# Fitting a nanobody to a strand edge and a helix

An exposed β-strand edge offers backbone hydrogen bonds to any chain that can line up beside it, while a neighbouring helix of greasy and charged side chains asks for a match in shape and charge. A binder has to satisfy both at once. That is the problem posed by this site on an OmpA/MotB family protein from Hyphomicrobiales, whose sequence here may represent a single domain.

Target sequence: MFREGSKYPYEATRRLLAKMAPILARLPNRIHVTGHTTGGQRTASTPYSTWNLSADRANVVRHILSEYGVPHDQFFGVTGKADIEPLFPNDPNLIANRRVEILLMAEAPPLPPSLSP

Starting nanobody (VHH): QVQLVESGGGLVQAGGSLRLSCVVSGSTSSYILDGWYRQAPGKQRELVAAITNGDIILYVDSVKGRFTISKDNAKKTVYLQMNSLKPEDTADYFCNLLILGGYLEYVWGQGTQVTVSS

In silico complex, binder last:
Amino acid sequence: MFREGSKYPYEATRRLLAKMAPILARLPNRIHVTGHTTGGQRTASTPYSTWNLSADRANVVRHILSEYGVPHDQFFGVTGKADIEPLFPNDPNLIANRRVEILLMAEAPPLPPSLSP
Amino acid sequence: QVQLVESGGGLVQAGGSLRLSCVVSGSTSSYILDGWYRQAPGKQRELVAAITNGDIILYVDSVKGRFTISKDNAKKTVYLQMNSLKPEDTADYFCNLLILGGYLEYVWGQGTQVTVSS
């Protein structure tokens, strides 16, 4: 649902996220969004790395969900993983490794460590 | 009319693995989200995992790292690979589809029972 090298989803993916957002917004879960890329060429001359791309894809998904109703406080975090967590480690260039994962967290926000005695 | 048939449930010991399958048959009308839900006795049905056409995936944190959802579009089949099973994973597991139309419409299967013994 993302074209290669682009942080922006296709329109069909945007419409999907728009329909998912109201469903997610009604859940008590906080949301963590993680982006992943394929193992593509990291030696390209562009300064825009797979770390940038995966983080940006995750944040674009977060933004679309927020646009369509997921409240700011429901998000726990946004993470880029580049290509270091492939679904299929033996085939790092498979398109299926390119993905955005939405984790629905079941617990209340953790206390900051500075508040623990 | 779309029909969903789940299979692959059964009895397994803790730490074991099962793979659930959901075969979609009937109309090929557009749908946008394939999901697995579960319902333990006396509890509400809860989302476990969901997948779009391959690159947006959802998990609840209680199964992240243990369960993997995947889809084979050629076979019209959605899989849930369940590893490191725990007794608290015991439930009826249901596949569903969200149909893209003017409304959010869910299609449910009959369910498949998973029992994890200690």

All structures and binding outcomes here are computed predictions, with no assay behind them. Residues are numbered sequentially along each chain, not by an antibody scheme.

In the starting model, the binder's CDR2 and the framework after it run along target strand residues V100 to L104, with backbone hydrogen bonds from binder D55, I57, Y59 and D61. Binder T52, L58 and L100 meet the target helix at L16, M20 and K19, respectively. Each candidate is built on the current lead and compared with it, beginning with the starting nanobody.

## The strand edge and the CDR2 turn

The first candidate, I57T in CDR2, is predicted to compromise binding severely. Binder I57 makes backbone hydrogen bonds with target V100 and I102, whereas the variant cannot be placed on the target with confidence, so its contacts are unknown. Threonine keeps isoleucine's branched shape but is smaller and more polar, which suggests that nonpolar bulk matters here. The lead stays as it is.

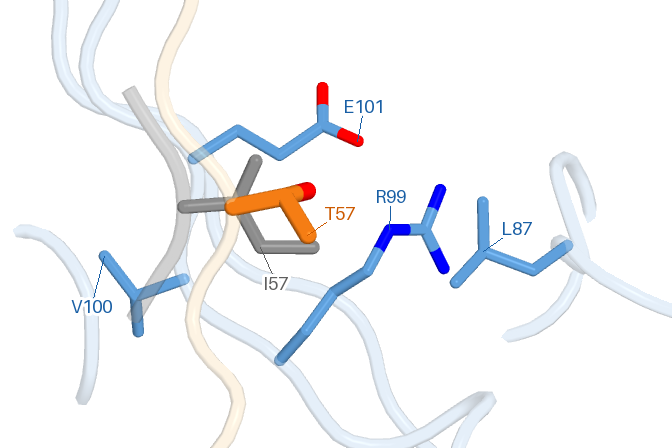
I57T, with the variant laid onto the earlier pose, shows the old side chain in gray, the new one in orange, and target L87, R99, V100 and E101 in blue. Here and below, any dashes link polar atoms that lie close in one sampled model; the text counts only contacts that most of the models share.

If L58I is introduced at the next position, the predicted verdict for binding is improvement. The leucine rests against target M20 in the helix and I102 in the strand. Isoleucine keeps both and also reaches target L104. It is the same size as leucine but branches nearer the backbone, which favors strand geometry and may fit this hydrophobic seam more closely. L58I is carried forward in the new lead.

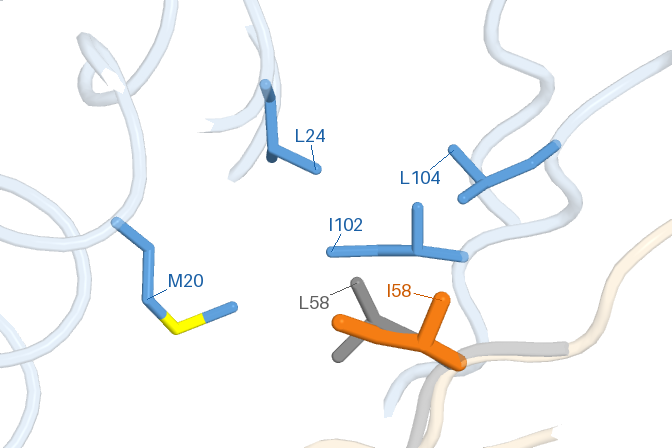
L58I is shown with target M20, L24, I102 and L104.

The D55G variant, also in CDR2, is compared with the current lead, and its predicted binding is worse. Glycine preserves the backbone hydrogen bond with target V100 but gives up the aspartate's contact with target M1. Binder I56 gains a contact with target T13, apparently without making up the difference. The aspartate may help by holding the target's N-terminus or by keeping the turn less floppy, and it is retained.

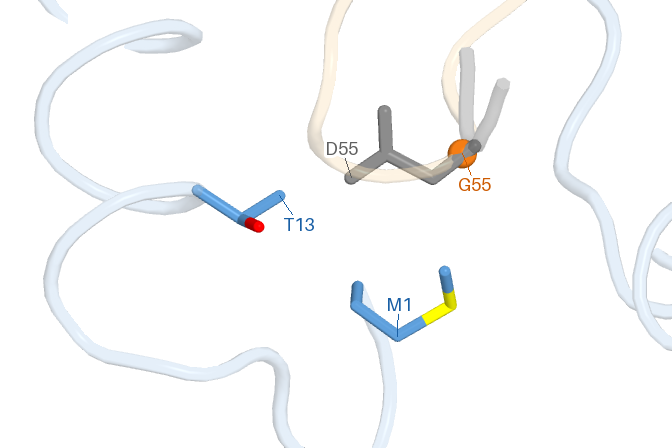
D55G is shown with target M1 and T13.

G54E, in the same turn, appears to weaken predicted binding. The glycine has no steady contact with the target. Glutamate hydrogen-bonds to target T13 and the backbone of M1, and lies against M1, T13 and L16. Those gains presumably come at a price: glycine adopts turn conformations that other residues find awkward, and a carboxylate is costly to pull out of water. The substitution is dropped.

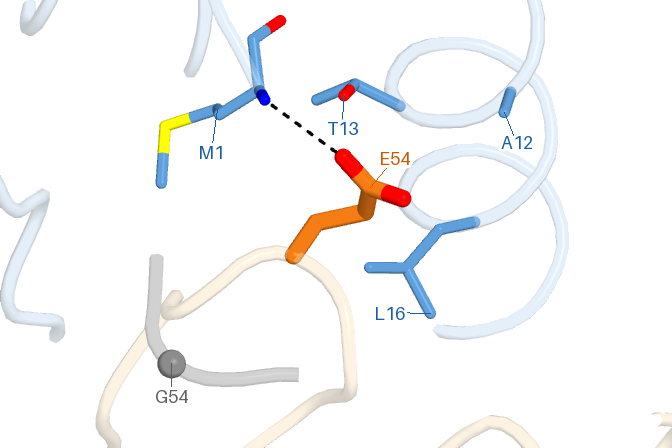
G54E is shown with target M1, A12, T13 and L16, with the old binder laid onto the new pose.

If G54E+L104F is introduced, pairing that glutamate with a CDR3 substitution, the expected result is impaired binding. E54 again bonds to the backbone of target M1 and touches M1 and T13. At binder position 104, phenylalanine meets target I23 just as leucine does, while binder D61 gains a hydrogen bond to the backbone of target A106. Since G54E alone also falls behind this lead, the ring cannot be singled out for blame. Neither change is kept.

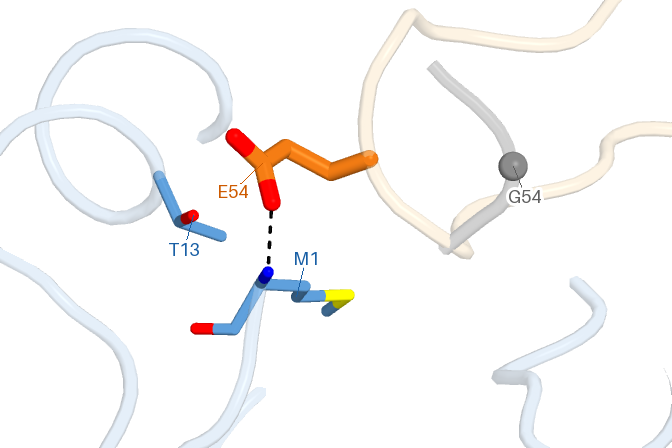
G54E, from the G54E+L104F candidate, is shown with target M1 and T13, with the old binder laid onto the new pose.

## CDR3 and the helix face

The L100D+Y106D variant changes CDR3, and its predicted binding is better than the current lead's. Binder L100 lies against target L16 and K19. Aspartate gives up L16 but stays beside K19 and forms a salt bridge with it, answering a positive charge that leucine cannot. Position 106 of the binder has no steady target contact as either residue. Elsewhere, binder I32 gains contact with target K19, L33 with target M20, and D55 bonds to the backbone of target F2.

The salt bridge is an attractive explanation, but neither substitution is tested alone, so the credit belongs to the pair. Both join L58I in the new lead.

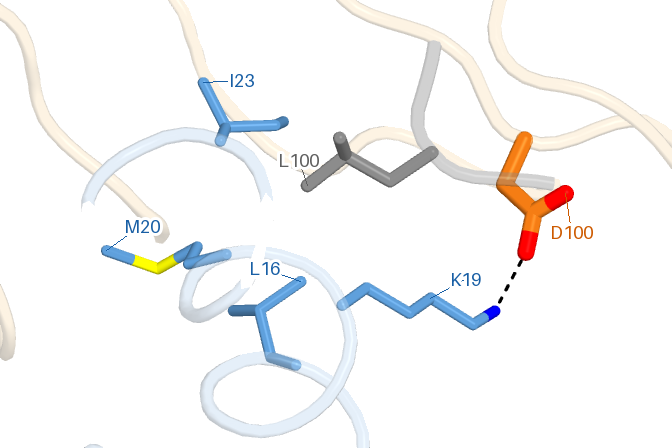
L100D is shown with target L16, K19, M20 and I23.

## CDR2 and its surroundings

N53V, in the CDR2 turn, is predicted to compromise binding severely. The asparagine makes no steady target contact, and valine gains one with target L16. However, binder L33 loses target M20, and binder D55 loses both its packing and its hydrogen bond with target M1. Asparagine suits tight turns and branched valine often does not, so N53 may serve by shaping the loop for its neighbours. It stays in place.

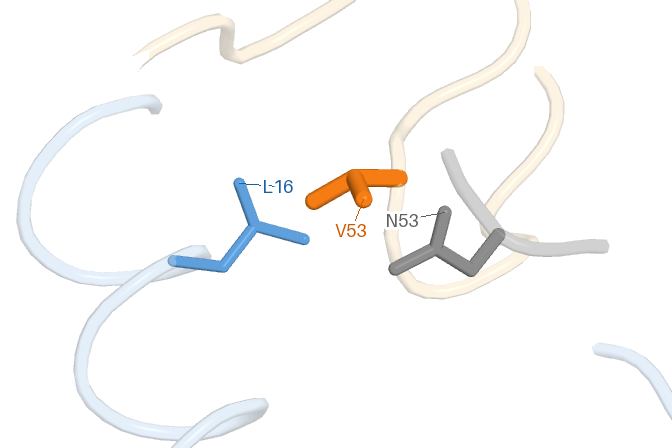
N53V is shown with target L16.

If I57T is introduced into the current lead, the predicted verdict is again a large impairment. This time the model shows threonine keeping the backbone hydrogen bonds with target V100 and I102, although binder D55 loses its bond to target F2. That small change hardly explains so large a drop. Isoleucine may stabilize the paired strands or shield them from water better than threonine does. The lead keeps I57.

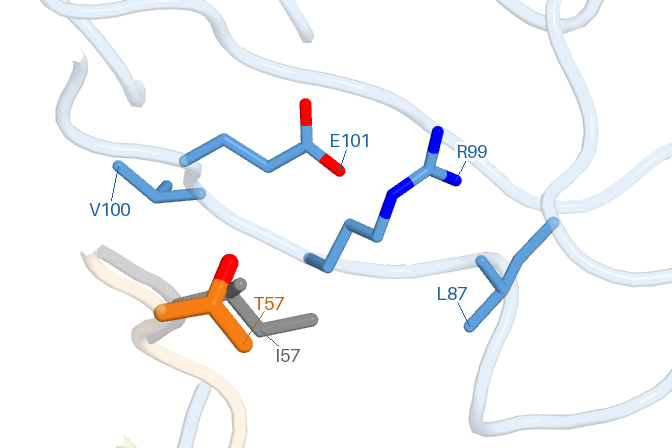
I57T is shown with target L87, R99, V100 and E101.

The Y59W variant, further along the CDR2 strand, is predicted to bind worse than the current lead. Tyrosine and tryptophan both lie against target E101 and make backbone hydrogen bonds with target I102 and L104. The contacts therefore do not explain the result, though the larger ring may simply fit less comfortably. Y59 is retained.

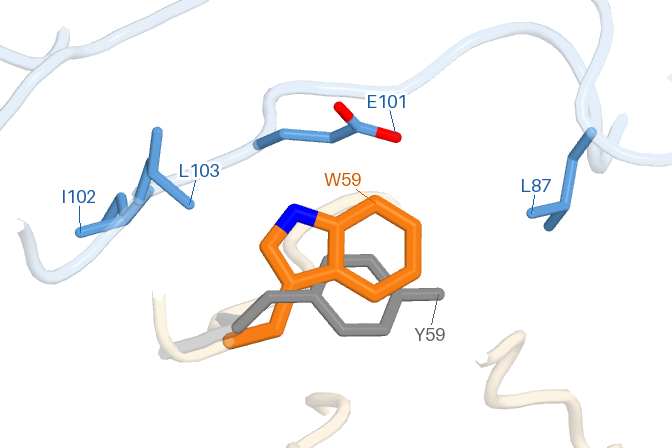
Y59W is shown with target L87, E101, I102 and L103.

G54E+L104F, now built on the lead with the CDR3 aspartates, appears to be neutral for predicted binding. Here G54 only grazes target A96, R98 and R99, while E54 lies against target A12, T13 and L16 and hydrogen-bonds to T13. Binder F104 keeps the leucine's contact with target I23. Binder T52 gains target M20 and I56 gains target M1, but L33 loses M20 and D55 loses its hold on M1. The contacts seem to be traded rather than added, and the lead is unchanged.

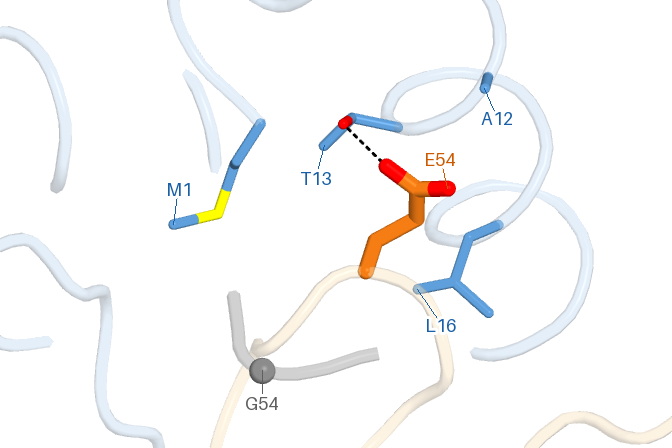
G54E, from the G54E+L104F candidate, is shown with target M1, A12, T13 and L16, with the old binder laid onto the new pose.

If G54E is introduced alone into this lead, the predicted verdict is essentially no change. Glutamate replaces the glycine's glancing contacts with packing against target A12, T13 and L16 and hydrogen bonds to T13 and the M1 backbone. Meanwhile, binder D55 loses its bonds to target M1 and F2, and binder L33 loses target M20. The adjacent acids may be competing for the target's N-terminus. Because the outcome is similar with or without L104F, that substitution seems to contribute little. G54 stays.

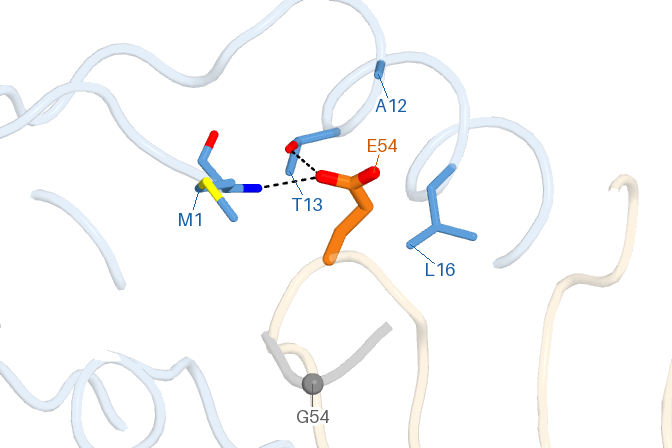
G54E is shown with target M1, A12, T13 and L16, with the old binder laid onto the new pose.

The S30D+N53V variant, which alters CDR1 and CDR2, is predicted to bind far worse than the current lead. Binder position 30 has no steady target contact before or after, and V53 only brushes target L16. Binder I32 loses target K19, L33 loses target M20, and D55 loses its bond to target M1. N53V causes a large drop by itself, so it is the likely cause here, and S30D does not rescue it. Both are discarded.

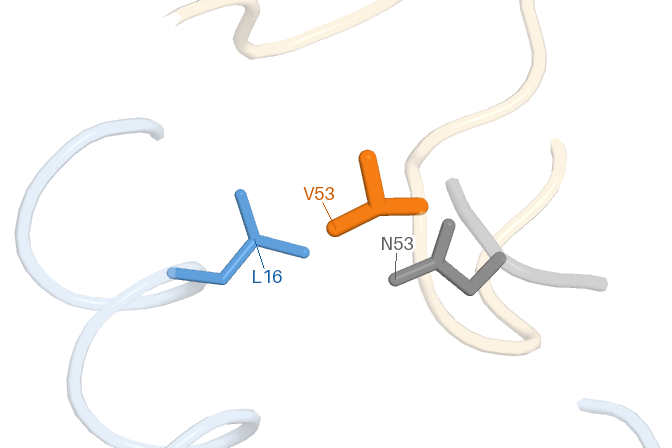
N53V, from the S30D+N53V candidate, is shown with target L16.

T52S+G54E, both in CDR2, appears to leave predicted binding about the same. Serine lacks threonine's methyl group, and the contact with target L16 becomes marginal. E54 touches target T13 and L16 and hydrogen-bonds to T13 and the M1 backbone. Binder I56 gains target M1, while the L33 and D55 contacts lost with G54E alone are lost again. The methyl group seems dispensable, at least with E54 reaching L16, but the pair offers no gain and is not adopted.

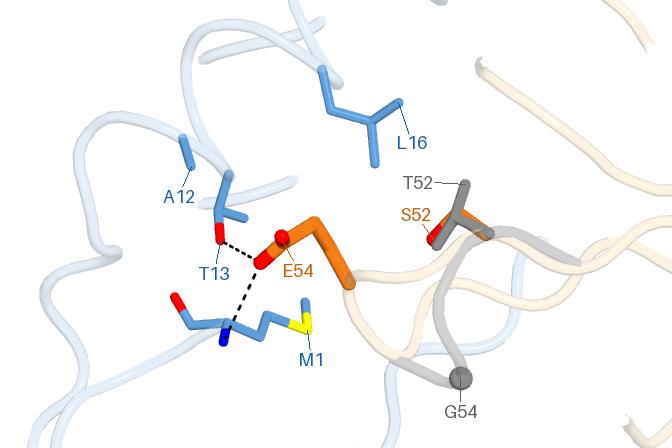
T52S+G54E is shown with target M1, A12, T13 and L16, with the old binder laid onto the new pose.

## The loops around the helix and strand

If L98N is introduced in CDR3, the predicted verdict is a large impairment. The leucine only grazes target I23, and asparagine makes firmer contact with it. Binder L47 also gains target L104. Yet CDR2 loosens: binder I58 loses target M20, Y59 loses target E101, and D55 loses its bond to target F2. A polar amide is a poor partner for isoleucine, and L98 may also support the binder's own hydrophobic packing. The leucine is kept.

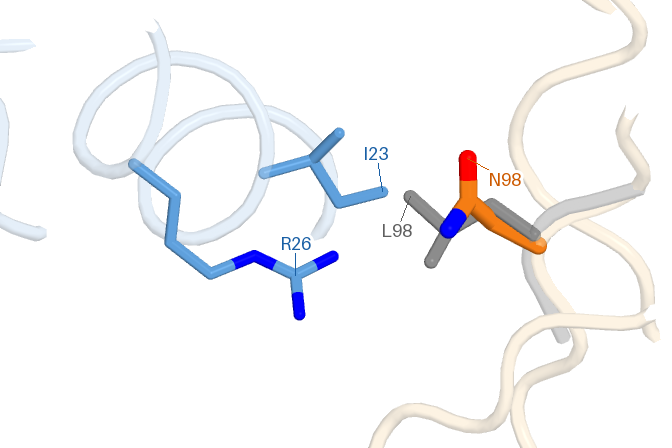
L98N is shown with target I23 and R26, with the old binder laid onto the new pose.

The Y31T+I57T variant, spanning CDR1 and CDR2, has far worse predicted binding than the current lead. Binder position 31 loses its faint contact with target L16. T57 preserves the backbone bonds with target V100 and I102, but binder Y59 loses target E101. I57T alone is enough for a drop of this kind, so this candidate says little about Y31T. Neither is carried forward.

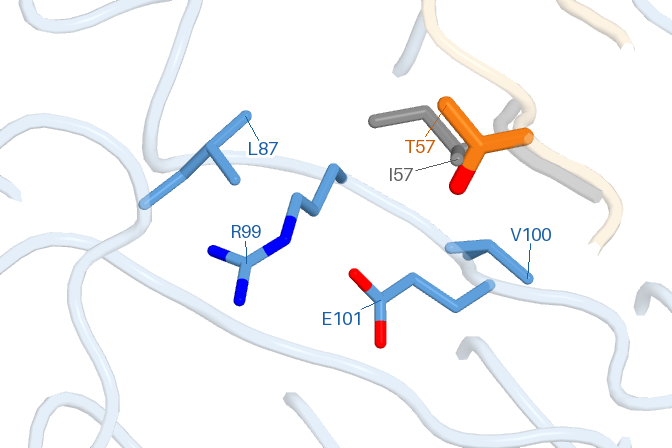
I57T, from the Y31T+I57T candidate, is shown with target L87, R99, V100 and E101.

Y31T by itself appears to be neutral for predicted binding. Tyrosine and threonine both just brush target L16, and although binder D55 loses its hydrogen bonds to target M1 and F2, the outcome hardly moves. The aromatic ring seems unimportant, which points to I57T as the cause of the preceding drop. The lead is unchanged.

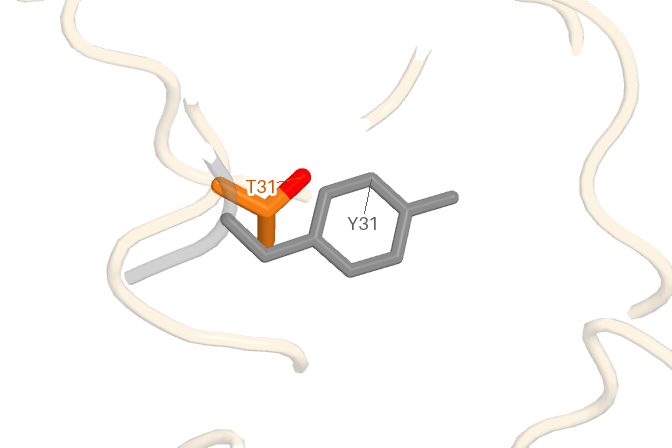
Y31T is shown with no target residue close enough to be drawn.

## The assembled interface

The best design overall carries L58I+L100D+Y106D. It is predicted to bind far better than the starting nanobody, with a confidently modelled interface.

Final sequence: QVQLVESGGGLVQAGGSLRLSCVVSGSTSSYILDGWYRQAPGKQRELVAAITNGDIIIYVDSVKGRFTISKDNAKKTVYLQMNSLKPEDTADYFCNLLIDGGYLEDVWGQGTQVTVSS

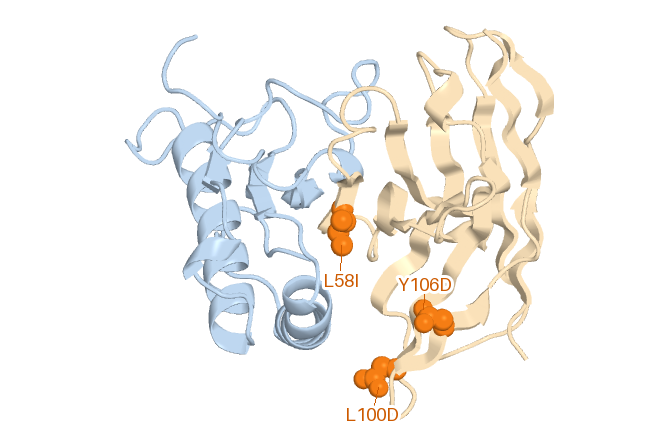
The whole final complex shows the target in pale blue, the binder in pale orange, and the side chains that differ from the start as orange spheres.

## What this target wants from a binder

The predictions favor a binder strand that pairs with target V100, I102 and L104 through the backbones of binder D55, I57, Y59 and D61. Side chains still matter along it: aspartate is preferred to glycine at 55, isoleucine to threonine at 57, and tyrosine to tryptophan at 59. At binder position 58, isoleucine is favored for bridging target M20, I102 and L104. The modelled salt bridge from binder K64 to target E101 also belongs to this face, although no candidate tests it.

Along the helix, the models place binder I32, L33, T52 and L104 against target L16, M20 and I23. They favor keeping leucine at binder position 98 and placing an aspartate at 100, opposite target K19, with the caveat that D100 is only assessed together with D106. Binder positions 31, 52 and 104 seem to tolerate the substitutions tried, the latter two only assessed alongside G54E.

The predictions argue most strongly against the polar replacements I57T and L98N, and against valine at binder position 53, where asparagine probably shapes the turn. Glutamate at binder position 54 is neutral at best despite its extra contacts. At this site, a new contact is expected to help only if it leaves the strand, the turn and the hydrophobic seam well seated.